Mutating an antibody against a bacterial PqqD family protein

The target is a PqqD family protein from bacteria: MVGLIKKEFERRKGLSPDILRRARPVRNPVVESEAIENGVVLRAPLDSQPRPWLAKLARKMKLPETRTFELEAVGATVWELCDGKRTFGGIADELRKRYKMNRLEAEASLTAFLQTLTQRRLITMLLPKEEKKR

The starting antibody Fv, numbered sequentially along each chain: VH: EVKLEESGGGLVQPGGSMKLSCAASGFTSGDITMDWVRQSPEKGLEWVAEIVIYWFLTATNYAESVKGRFTISRDDSRSVVYLQMNNLKPEDTGIYYCTGRRFVYWGQGTTLTVSS VL: DIVLTQSPASLAVSLGQRATISCRASESLLFEGRNWLNWFQQKAGQPPKFLIYAASKLHSGVPARFSGSGSGTDFSLIIHPVEEDDTAVYFCQQTYSNPITFGGGTKLEIK

A model of the two together, with the target as the first chain:
Amino acid sequence: MVGLIKKEFERRKGLSPDILRRARPVRNPVVESEAIENGVVLRAPLDSQPRPWLAKLARKMKLPETRTFELEAVGATVWELCDGKRTFGGIADELRKRYKMNRLEAEASLTAFLQTLTQRRLITMLLPKEEKKR
Amino acid sequence: EVKLEESGGGLVQPGGSMKLSCAASGFTSGDITMDWVRQSPEKGLEWVAEIVIYWFLTATNYAESVKGRFTISRDDSRSVVYLQMNNLKPEDTGIYYCTGRRFVYWGQGTTLTVSS
Amino acid sequence: DIVLTQSPASLAVSLGQRATISCRASESLLFEGRNWLNWFQQKAGQPPKFLIYAASKLHSGVPARFSGSGSGTDFSLIIHPVEEDDTAVYFCQQTYSNPITFGGGTKLEIK
Repeated sequence: MVGLIKKEFERRKGLSPDILRRARPVRNPVVESEAIENGVVLRAPLDSQPRPWLAKLARKMKLPETRTFELEAVGATVWELCDGKRTFGGIADELRKRYKMNRLEAEASLTAFLQTLTQRRLITMLLPKEEKKR
Repeated sequence: EVKLEESGGGLVQPGGSMKLSCAASGFTSGDITMDWVRQSPEKGLEWVAEIVIYWFLTATNYAESVKGRFTISRDDSRSVVYLQMNNLKPEDTGIYYCTGRRFVYWGQGTTLTVSS
Repeated sequence: DIVLTQSPASLAVSLGQRATISCRASESLLFEGRNWLNWFQQKAGQPPKFLIYAASKLHSGVPARFSGSGSGTDFSLIIHPVEEDDTAVYFCQQTYSNPITFGGGTKLEIK
């Protein structure tokens, strides 16, 4: 089980697990957030009103006209921890403490969640800088 | 600061191919729509192609005069937009601009000449 | 395709006077409270410069002597007072529908 999960993690293109663990997720500053009883609502403003053809297409496909995302309590915790200072590993450790998760469970869940946030441009993953001694 | 820089233009014979590149830097938001616009003395400013990403949708749109010959594409990891141009004709001659953030930002242009 | 017809094709204006450039669209450009019309300035040897969007909204950094008006099919770019630096060709553009189209341009010269 553990070895299989490591293999899947290592198959992620272009990044070693060590580099990913040291990456620092940071919230996109244009995303507004509002706490609710059991989570957080994120509002990612569209930079501009979509052109008529795109607006019509989005309605035909029943896409939301505004980018509103609702995160439940665990997701809200991750969102707050994406401060650009904490590493992936640090966030995973905090989830283990708060929610009594084992390391595999925390890292797998965090990976999937951060990938979703990145794909929706709600966060950016800051990669560790390569230290050069020449 | 947002910067767009085109490259890849030059002289090509009719029927030939050329690939233009547009390197983009300084974009900080999720505005990822990019367009190619060309300019010639005969036709003025002429929209050529666009690539639009909205939610999970990716759409490409083309001027009728270039459909089937030109292909716009984007390397999501490198912030570069391409225009592959095949079966070039003399009427494709002009200055090609890449433009972004819904025509707010423009590169300096790259010149394509299609001539025997 | 939406045709944009600019008039006049060229215009000579004295310093300090008013320049008015017209753009007429073959179809309405109004959609959900916005007119999908832009104005651009182009000086010799340079790319187009974005001036006005949504028919009347001034882009950041553009001098206040530029203004836009109109709705639907009839639009105007107004430059008042005209300055030496305003010598250029001016284009309207519609982004209402594909294909995106431009006007033929209006050359402004300072007398």

All structures and binding effects here are predictions from modelled interfaces, not measurements.

1. Problem: What happens with heavy-chain Y54V + R102H and light-chain E32T? Solution: Predicted affinity falls. The mutations remove an aromatic ring from CDR-H2 and a charge each from CDR-H3 and CDR-L1. Neither the starting antibody nor this candidate docks reliably, so contacts cannot explain the drop. The start remains the parent sequence.

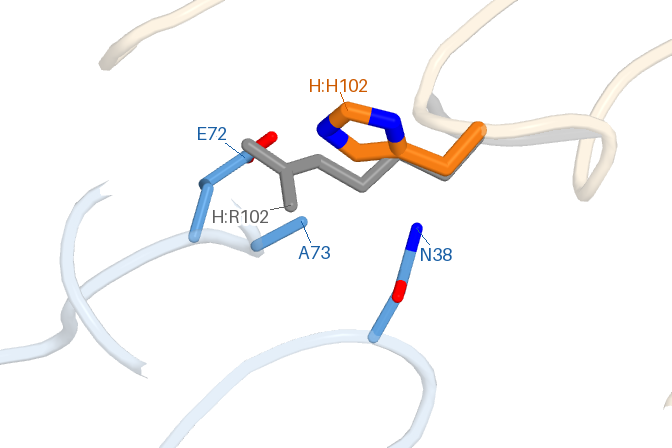
Heavy-chain R102H is overlaid near target Asn38, Glu72 and Ala73, with the old side chain gray, the new one orange and target residues blue. In every panel, a dashed line is a polar contact in that particular model; the discussion ignores those that don't recur across predictions.

2. Problem: How does heavy-chain Y54W fare alone? Solution: This candidate is expected to be a weaker binder and is dropped. Tryptophan enlarges the CDR-H2 ring and lacks tyrosine's hydroxyl, but with the placement still uncertain, we cannot say which difference matters.

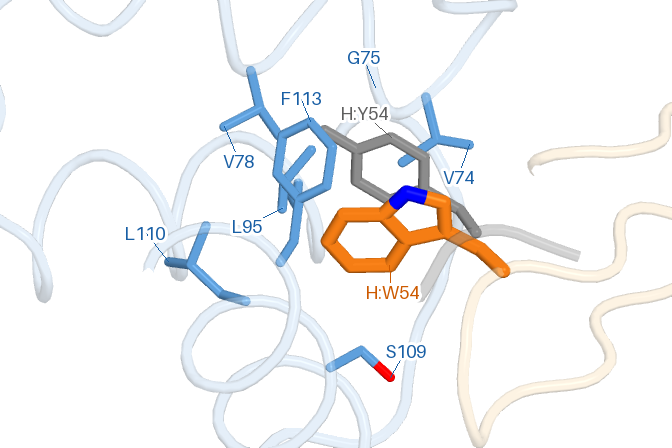
Heavy-chain Y54W is overlaid near target Val74, Val78, Leu110 and Phe113.

3. Problem: What about heavy-chain Y54H + L57D with light-chain F31M? Solution: The combination is predicted to weaken binding and is set aside. CDR-H2 becomes more polar and CDR-L1 loses a ring. Again there is no trustworthy complex to interpret, although every candidate replacing heavy-chain Tyr54 so far has lost ground.

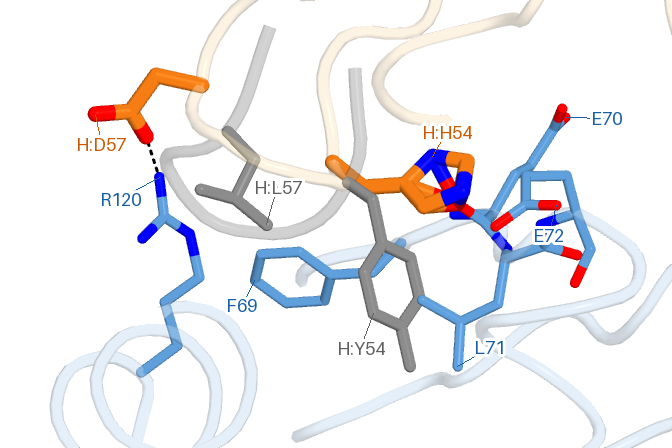
Heavy-chain Y54H + L57D is overlaid near target Phe69, Glu70, Leu71, Glu72 and Arg120.

4. Problem: What follows from heavy-chain S29N + G30M + W55E? Solution: Predicted affinity stays about level, and the parent sequence stands. Two small CDR-H1 residues grow, and a CDR-H2 ring becomes an acid. Docking remains unresolved, so the tie says little about what these positions could contribute.

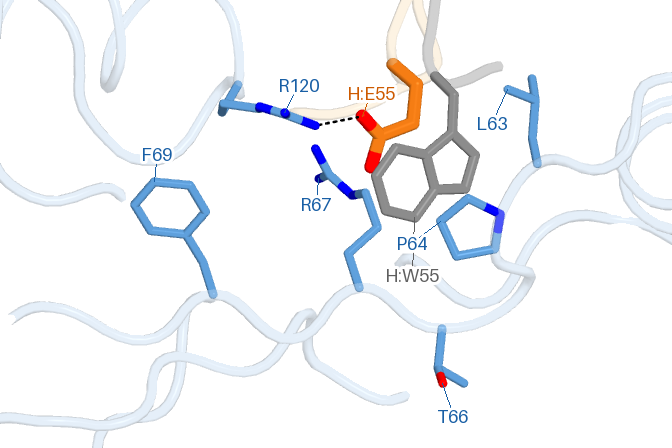
Heavy-chain W55E is shown with target Leu63, Pro64, Arg67 and Phe69.

5. Problem: What does light-chain E32L do? Solution: The candidate is less likely to bind, by the model, and is not kept. A CDR-L1 carboxylate gives way to a hydrophobic side chain. The charge may be useful, but there is no dependable structure to show a partner for it.

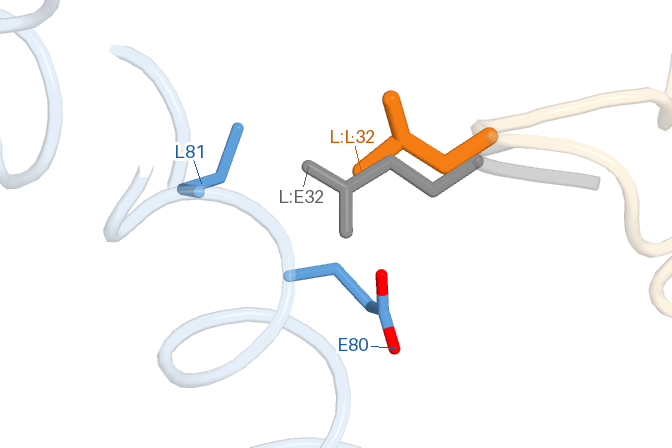
Light-chain E32L is overlaid near target Glu80 and Leu81.

6. Problem: What is the effect of heavy-chain I32R? Solution: Predicted affinity rises, and this becomes the parent sequence. The model now settles on a binding position, yet the new CDR-H1 arginine has no consistent target partner, so direct contacts do not explain the gain. Replacing a hydrophobic residue with a charged one may instead influence how the loop sits.

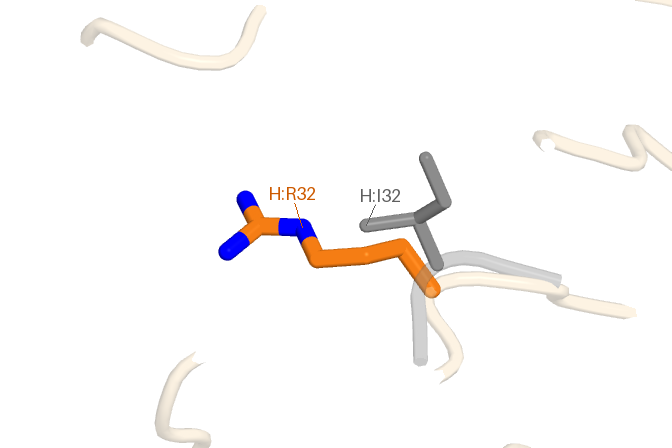
Heavy-chain I32R is overlaid, with no target residue near enough to draw.

7. Problem: Where do heavy-chain R32I + L57Y and light-chain S60N lead? Solution: Predicted affinity falls sharply, and the candidate is discarded. In the parent sequence, heavy-chain Leu57 in CDR-H2 lies against target Leu57, Met61 and Leu63, while light-chain Ser60 in CDR-L2 is unengaged. The candidate no longer docks convincingly. Undoing the previous gain at heavy-chain position 32 is a natural suspect, though the three mutations are not separated here.

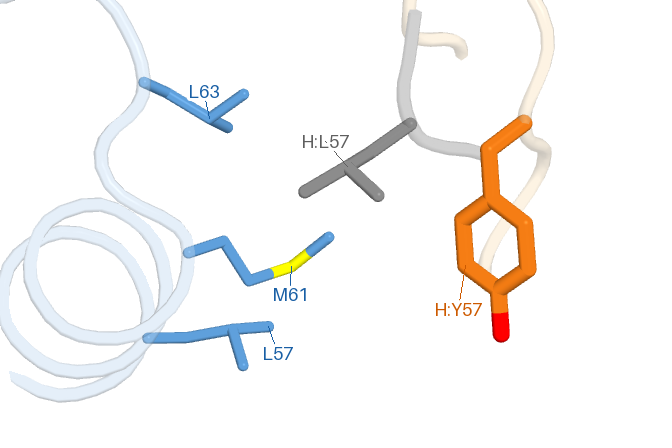
Heavy-chain L57Y is overlaid beside target Leu57, Met61 and Leu63.

8. Problem: What does light-chain S60N do by itself? Solution: Expected binding is essentially unchanged, so the parent sequence stays. Neither serine nor the longer asparagine holds on to the target, and elsewhere heavy-chain Trp55 loses contact with target Leu46. This mutation alone does not account for the previous collapse.

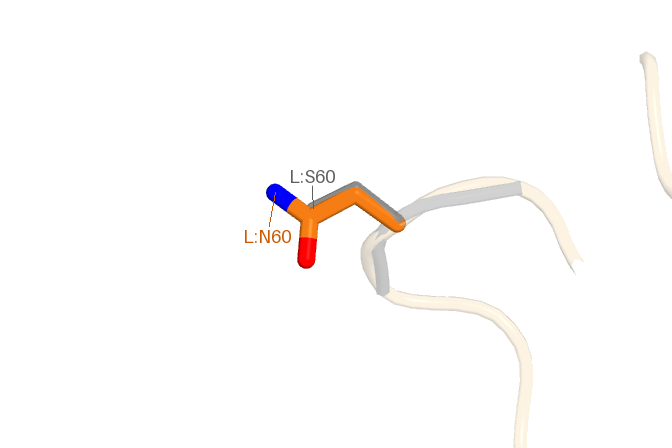
Light-chain S60N is overlaid, with no target residue within drawing range.

9. Problem: How does light-chain S60N fare alongside heavy-chain R101D + R102G? Solution: The trio is predicted to strengthen binding, and all three are carried forward. In CDR-H3, Arg101 sat near the like charge of target Arg121. Asp101 forms a salt bridge with it and hydrogen-bonds to target Ser48 and the Gln49 backbone, despite lying near the acidic Asp47. Heavy-chain Gly102 gives up arginine's hydrogen bond to Ser48 and only grazes the target.

The antibody also shifts. Light-chain Asn60 now rests on target Val26 and Thr124 and hydrogen-bonds to Asn28 and Thr124. Heavy-chain Phe27 reaches target Arg121, heavy-chain Asp31 pairs with target Arg67, and heavy-chain Arg32 bonds to the target Leu46 backbone, while contacts with target Gln49, Pro50 and Lys56 are lost elsewhere. Turning repulsion into attraction is a plausible cause, but R101D is not tested alone.

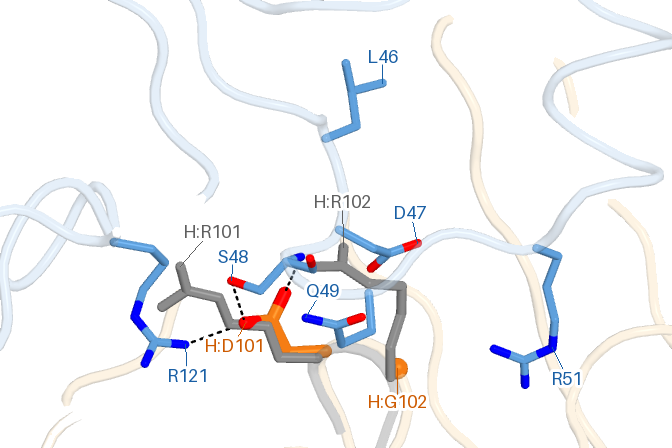
Heavy-chain R101D + R102G is overlaid beside target Asp47, Ser48, Gln49, Arg51 and Arg121.

10. Problem: What comes of heavy-chain G102Y? Solution: The candidate is expected to be a much weaker binder, and glycine stays. Gly102 brushes target Asp47, Gln49 and Arg51, whereas with tyrosine no reliable complex forms. A bulky, rigid ring may fit poorly against this target loop, or CDR-H3 may depend on glycine's backbone freedom.

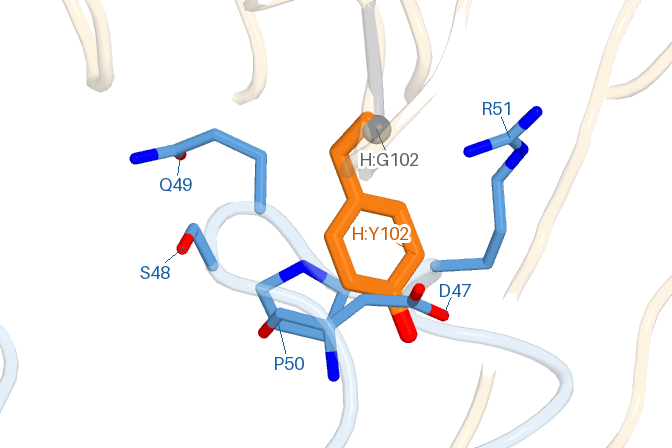
Heavy-chain G102Y is overlaid beside the target stretch from Asp47 to Arg51.

11. Problem: What is the outcome of heavy-chain V52Y + L57M + F103W? Solution: Predicted affinity decreases steeply, and none is kept. In the parent sequence, heavy-chain Val52 meets target Trp53 and Leu54, heavy-chain Leu57 meets target Met61 and Leu63, and heavy-chain Phe103 lies against target Arg51. The candidate has no settled placement. Larger rings at 52 and 103 may crowd surfaces that already fit, though no single mutation can be blamed.

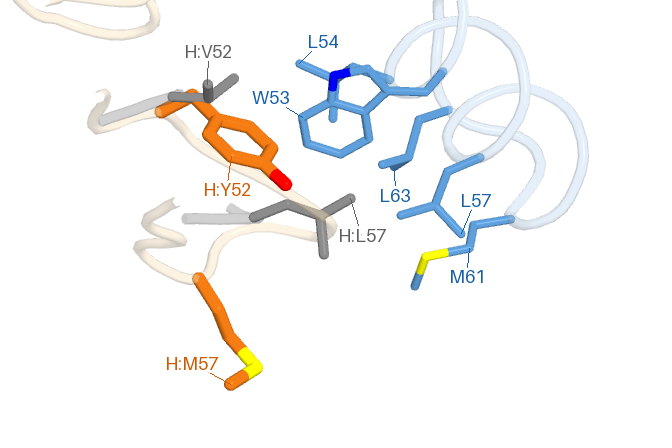
Heavy-chain V52Y + L57M is overlaid beside target Trp53, Leu54, Leu57, Met61 and Leu63.

12. Problem: How does the model treat heavy-chain T33E with light-chain R34H + N60S? Solution: Binding is predicted to weaken, so the parent sequence is retained. In CDR-H1, Glu33 gains a salt bridge to target Arg51 but loses threonine's hydrogen bonds to target Asp47. Light-chain His34 preserves arginine's hydrogen bond to target Gln49, while Ser60 loses all of asparagine's contacts. The antibody shifts, adding light-chain packing on target Gln49, Arg51 and Lys56 but breaking CDR-H1 links to Leu46, Arg67 and Arg121. The new contacts apparently cannot repay those losses.

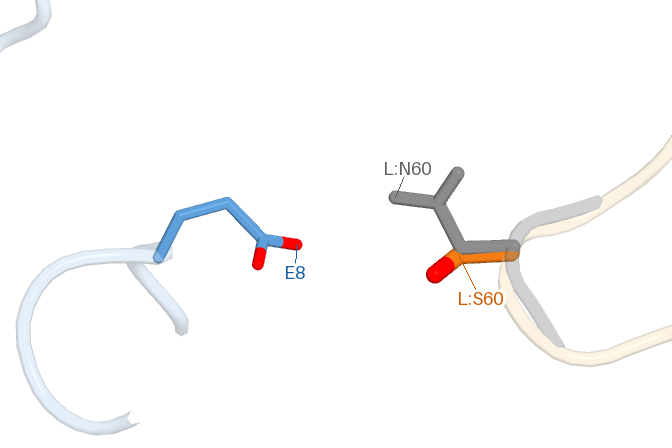
Light-chain N60S is overlaid near target Glu8.

13. Problem: What results from heavy-chain Y54L + G102Q and light-chain W36Y? Solution: This candidate is less likely to bind, by the model, and is passed over. Heavy-chain Leu54 keeps tyrosine's packing on target Leu54, Ala58 and Leu63 and adds Leu57, but loses Leu46 and the hydrogen bond to the Pro64 backbone. Heavy-chain Gln102 gains hydrogen bonds to target Asp47 and Arg51, yet its neighbour Asp101 loses the backbone bond to target Gln49. Light-chain Tyr36 keeps target Pro52 and trades Pro50 for Arg51. The lost backbone bonds may outweigh the gains, though the mutations cannot be judged separately.

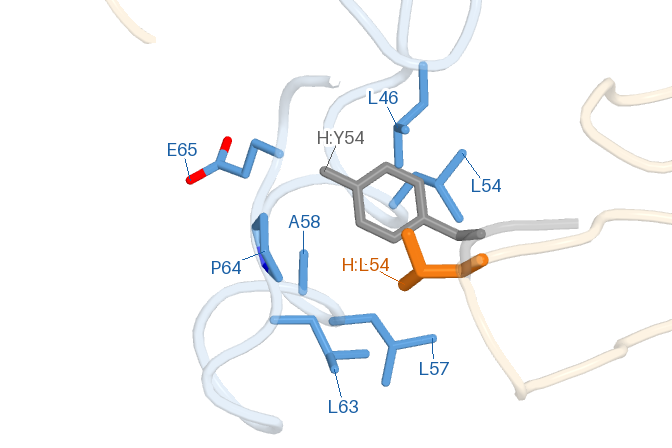
Heavy-chain Y54L is shown among target Leu46, Leu54, Leu57, Ala58, Leu63 and Pro64.

14. Problem: What do heavy-chain R32W and light-chain F31N + R34V produce? Solution: Predicted affinity falls a long way, and the parent sequence stands. Heavy-chain Arg32 bonds to the target Leu46 backbone and packs against Leu46 and Arg121, despite the nearby positive Arg67. Light-chain Phe31 covers target Pro52, and light-chain Arg34 hydrogen-bonds to target Gln49. The candidate cannot be placed with confidence, perhaps because it replaces two flexible hydrogen-bond donors and a packing ring at once.

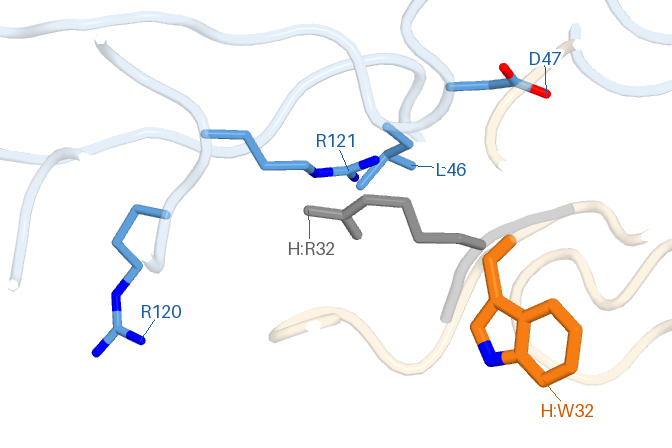
Heavy-chain R32W is shown with target Leu46, Asp47, Arg120 and Arg121.

15. Problem: What happens with heavy-chain F56D + L57Y and light-chain H59A? Solution: Predicted affinity increases, and all three are kept. Heavy-chain Tyr57 packs against the helical target residues Leu54 and Leu57, where leucine touched Met61 and Leu63. Heavy-chain Asp56 gives up phenylalanine's contact with target Leu63. Light-chain position 59 is unengaged before and after, and light-chain Asn60 loses its bond to target Asn28. A broad ring may suit this hydrophobic helix, but the contacts do not clearly explain the gain. L57Y also appeared in the far poorer candidate 7, so its surroundings or companion mutations evidently matter.

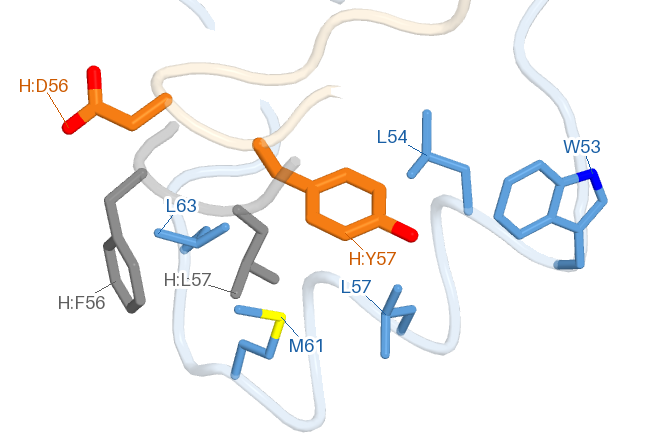
Heavy-chain F56D + L57Y is shown with target Trp53, Leu54, Leu57, Met61 and Leu63.

Candidate 15 is the best overall, carrying heavy-chain I32R + F56D + L57Y + R101D + R102G and light-chain H59A + S60N. It is expected to be a far stronger binder than the start, with moderate confidence in its modelled interface.

Its sequence is: VH: EVKLEESGGGLVQPGGSMKLSCAASGFTSGDRTMDWVRQSPEKGLEWVAEIVIYWDYTATNYAESVKGRFTISRDDSRSVVYLQMNNLKPEDTGIYYCTGDGFVYWGQGTTLTVSS VL: DIVLTQSPASLAVSLGQRATISCRASESLLFEGRNWLNWFQQKAGQPPKFLIYAASKLANGVPARFSGSGSGTDFSLIIHPVEEDDTAVYFCQQTYSNPITFGGGTKLEIK

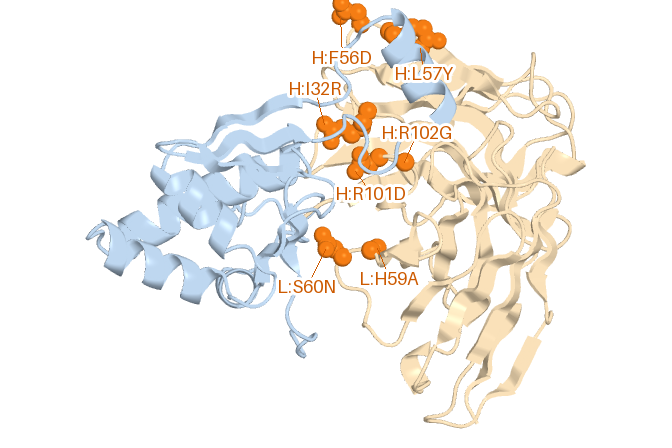
The final complex is shown with the target pale blue, the antibody pale orange and the mutated side chains as orange spheres.

What does this target want from a binder? The predictions favor hydrophobic cover for the target surface formed by Leu46, Trp53, Leu54, Leu57, Ala58 and Leu63. Heavy-chain Val52, Tyr54, Trp55 and Tyr57 supply it, with Tyr54 and Trp55 also bonding to the target Pro64 backbone. Light-chain Phe31 and Trp36 add rings against target Pro52.

They also favor acids facing the target's arginines: heavy-chain Asp101 at Arg121, Asp31 at Arg67 and Arg120, Asp35 and Glu50 at Arg51, and light-chain Glu32 at Arg59. The target loop from Asp47 to Gln49 takes hydrogen bonds from heavy-chain Thr33 and Asp101 and light-chain Arg34, while light-chain Asn60 bonds to the target Arg27 backbone. Arginine is favored at heavy-chain position 32, even beside the like charge of target Arg121.

The predictions argue against tyrosine in place of heavy-chain Gly102, tryptophan in place of heavy-chain Tyr54 and leucine in place of light-chain Glu32, the last two tested only before docking became reliable. More tentatively, they discourage enlarging heavy-chain Val52 and Phe103, or gaining a new contact at the cost of established hydrogen bonds.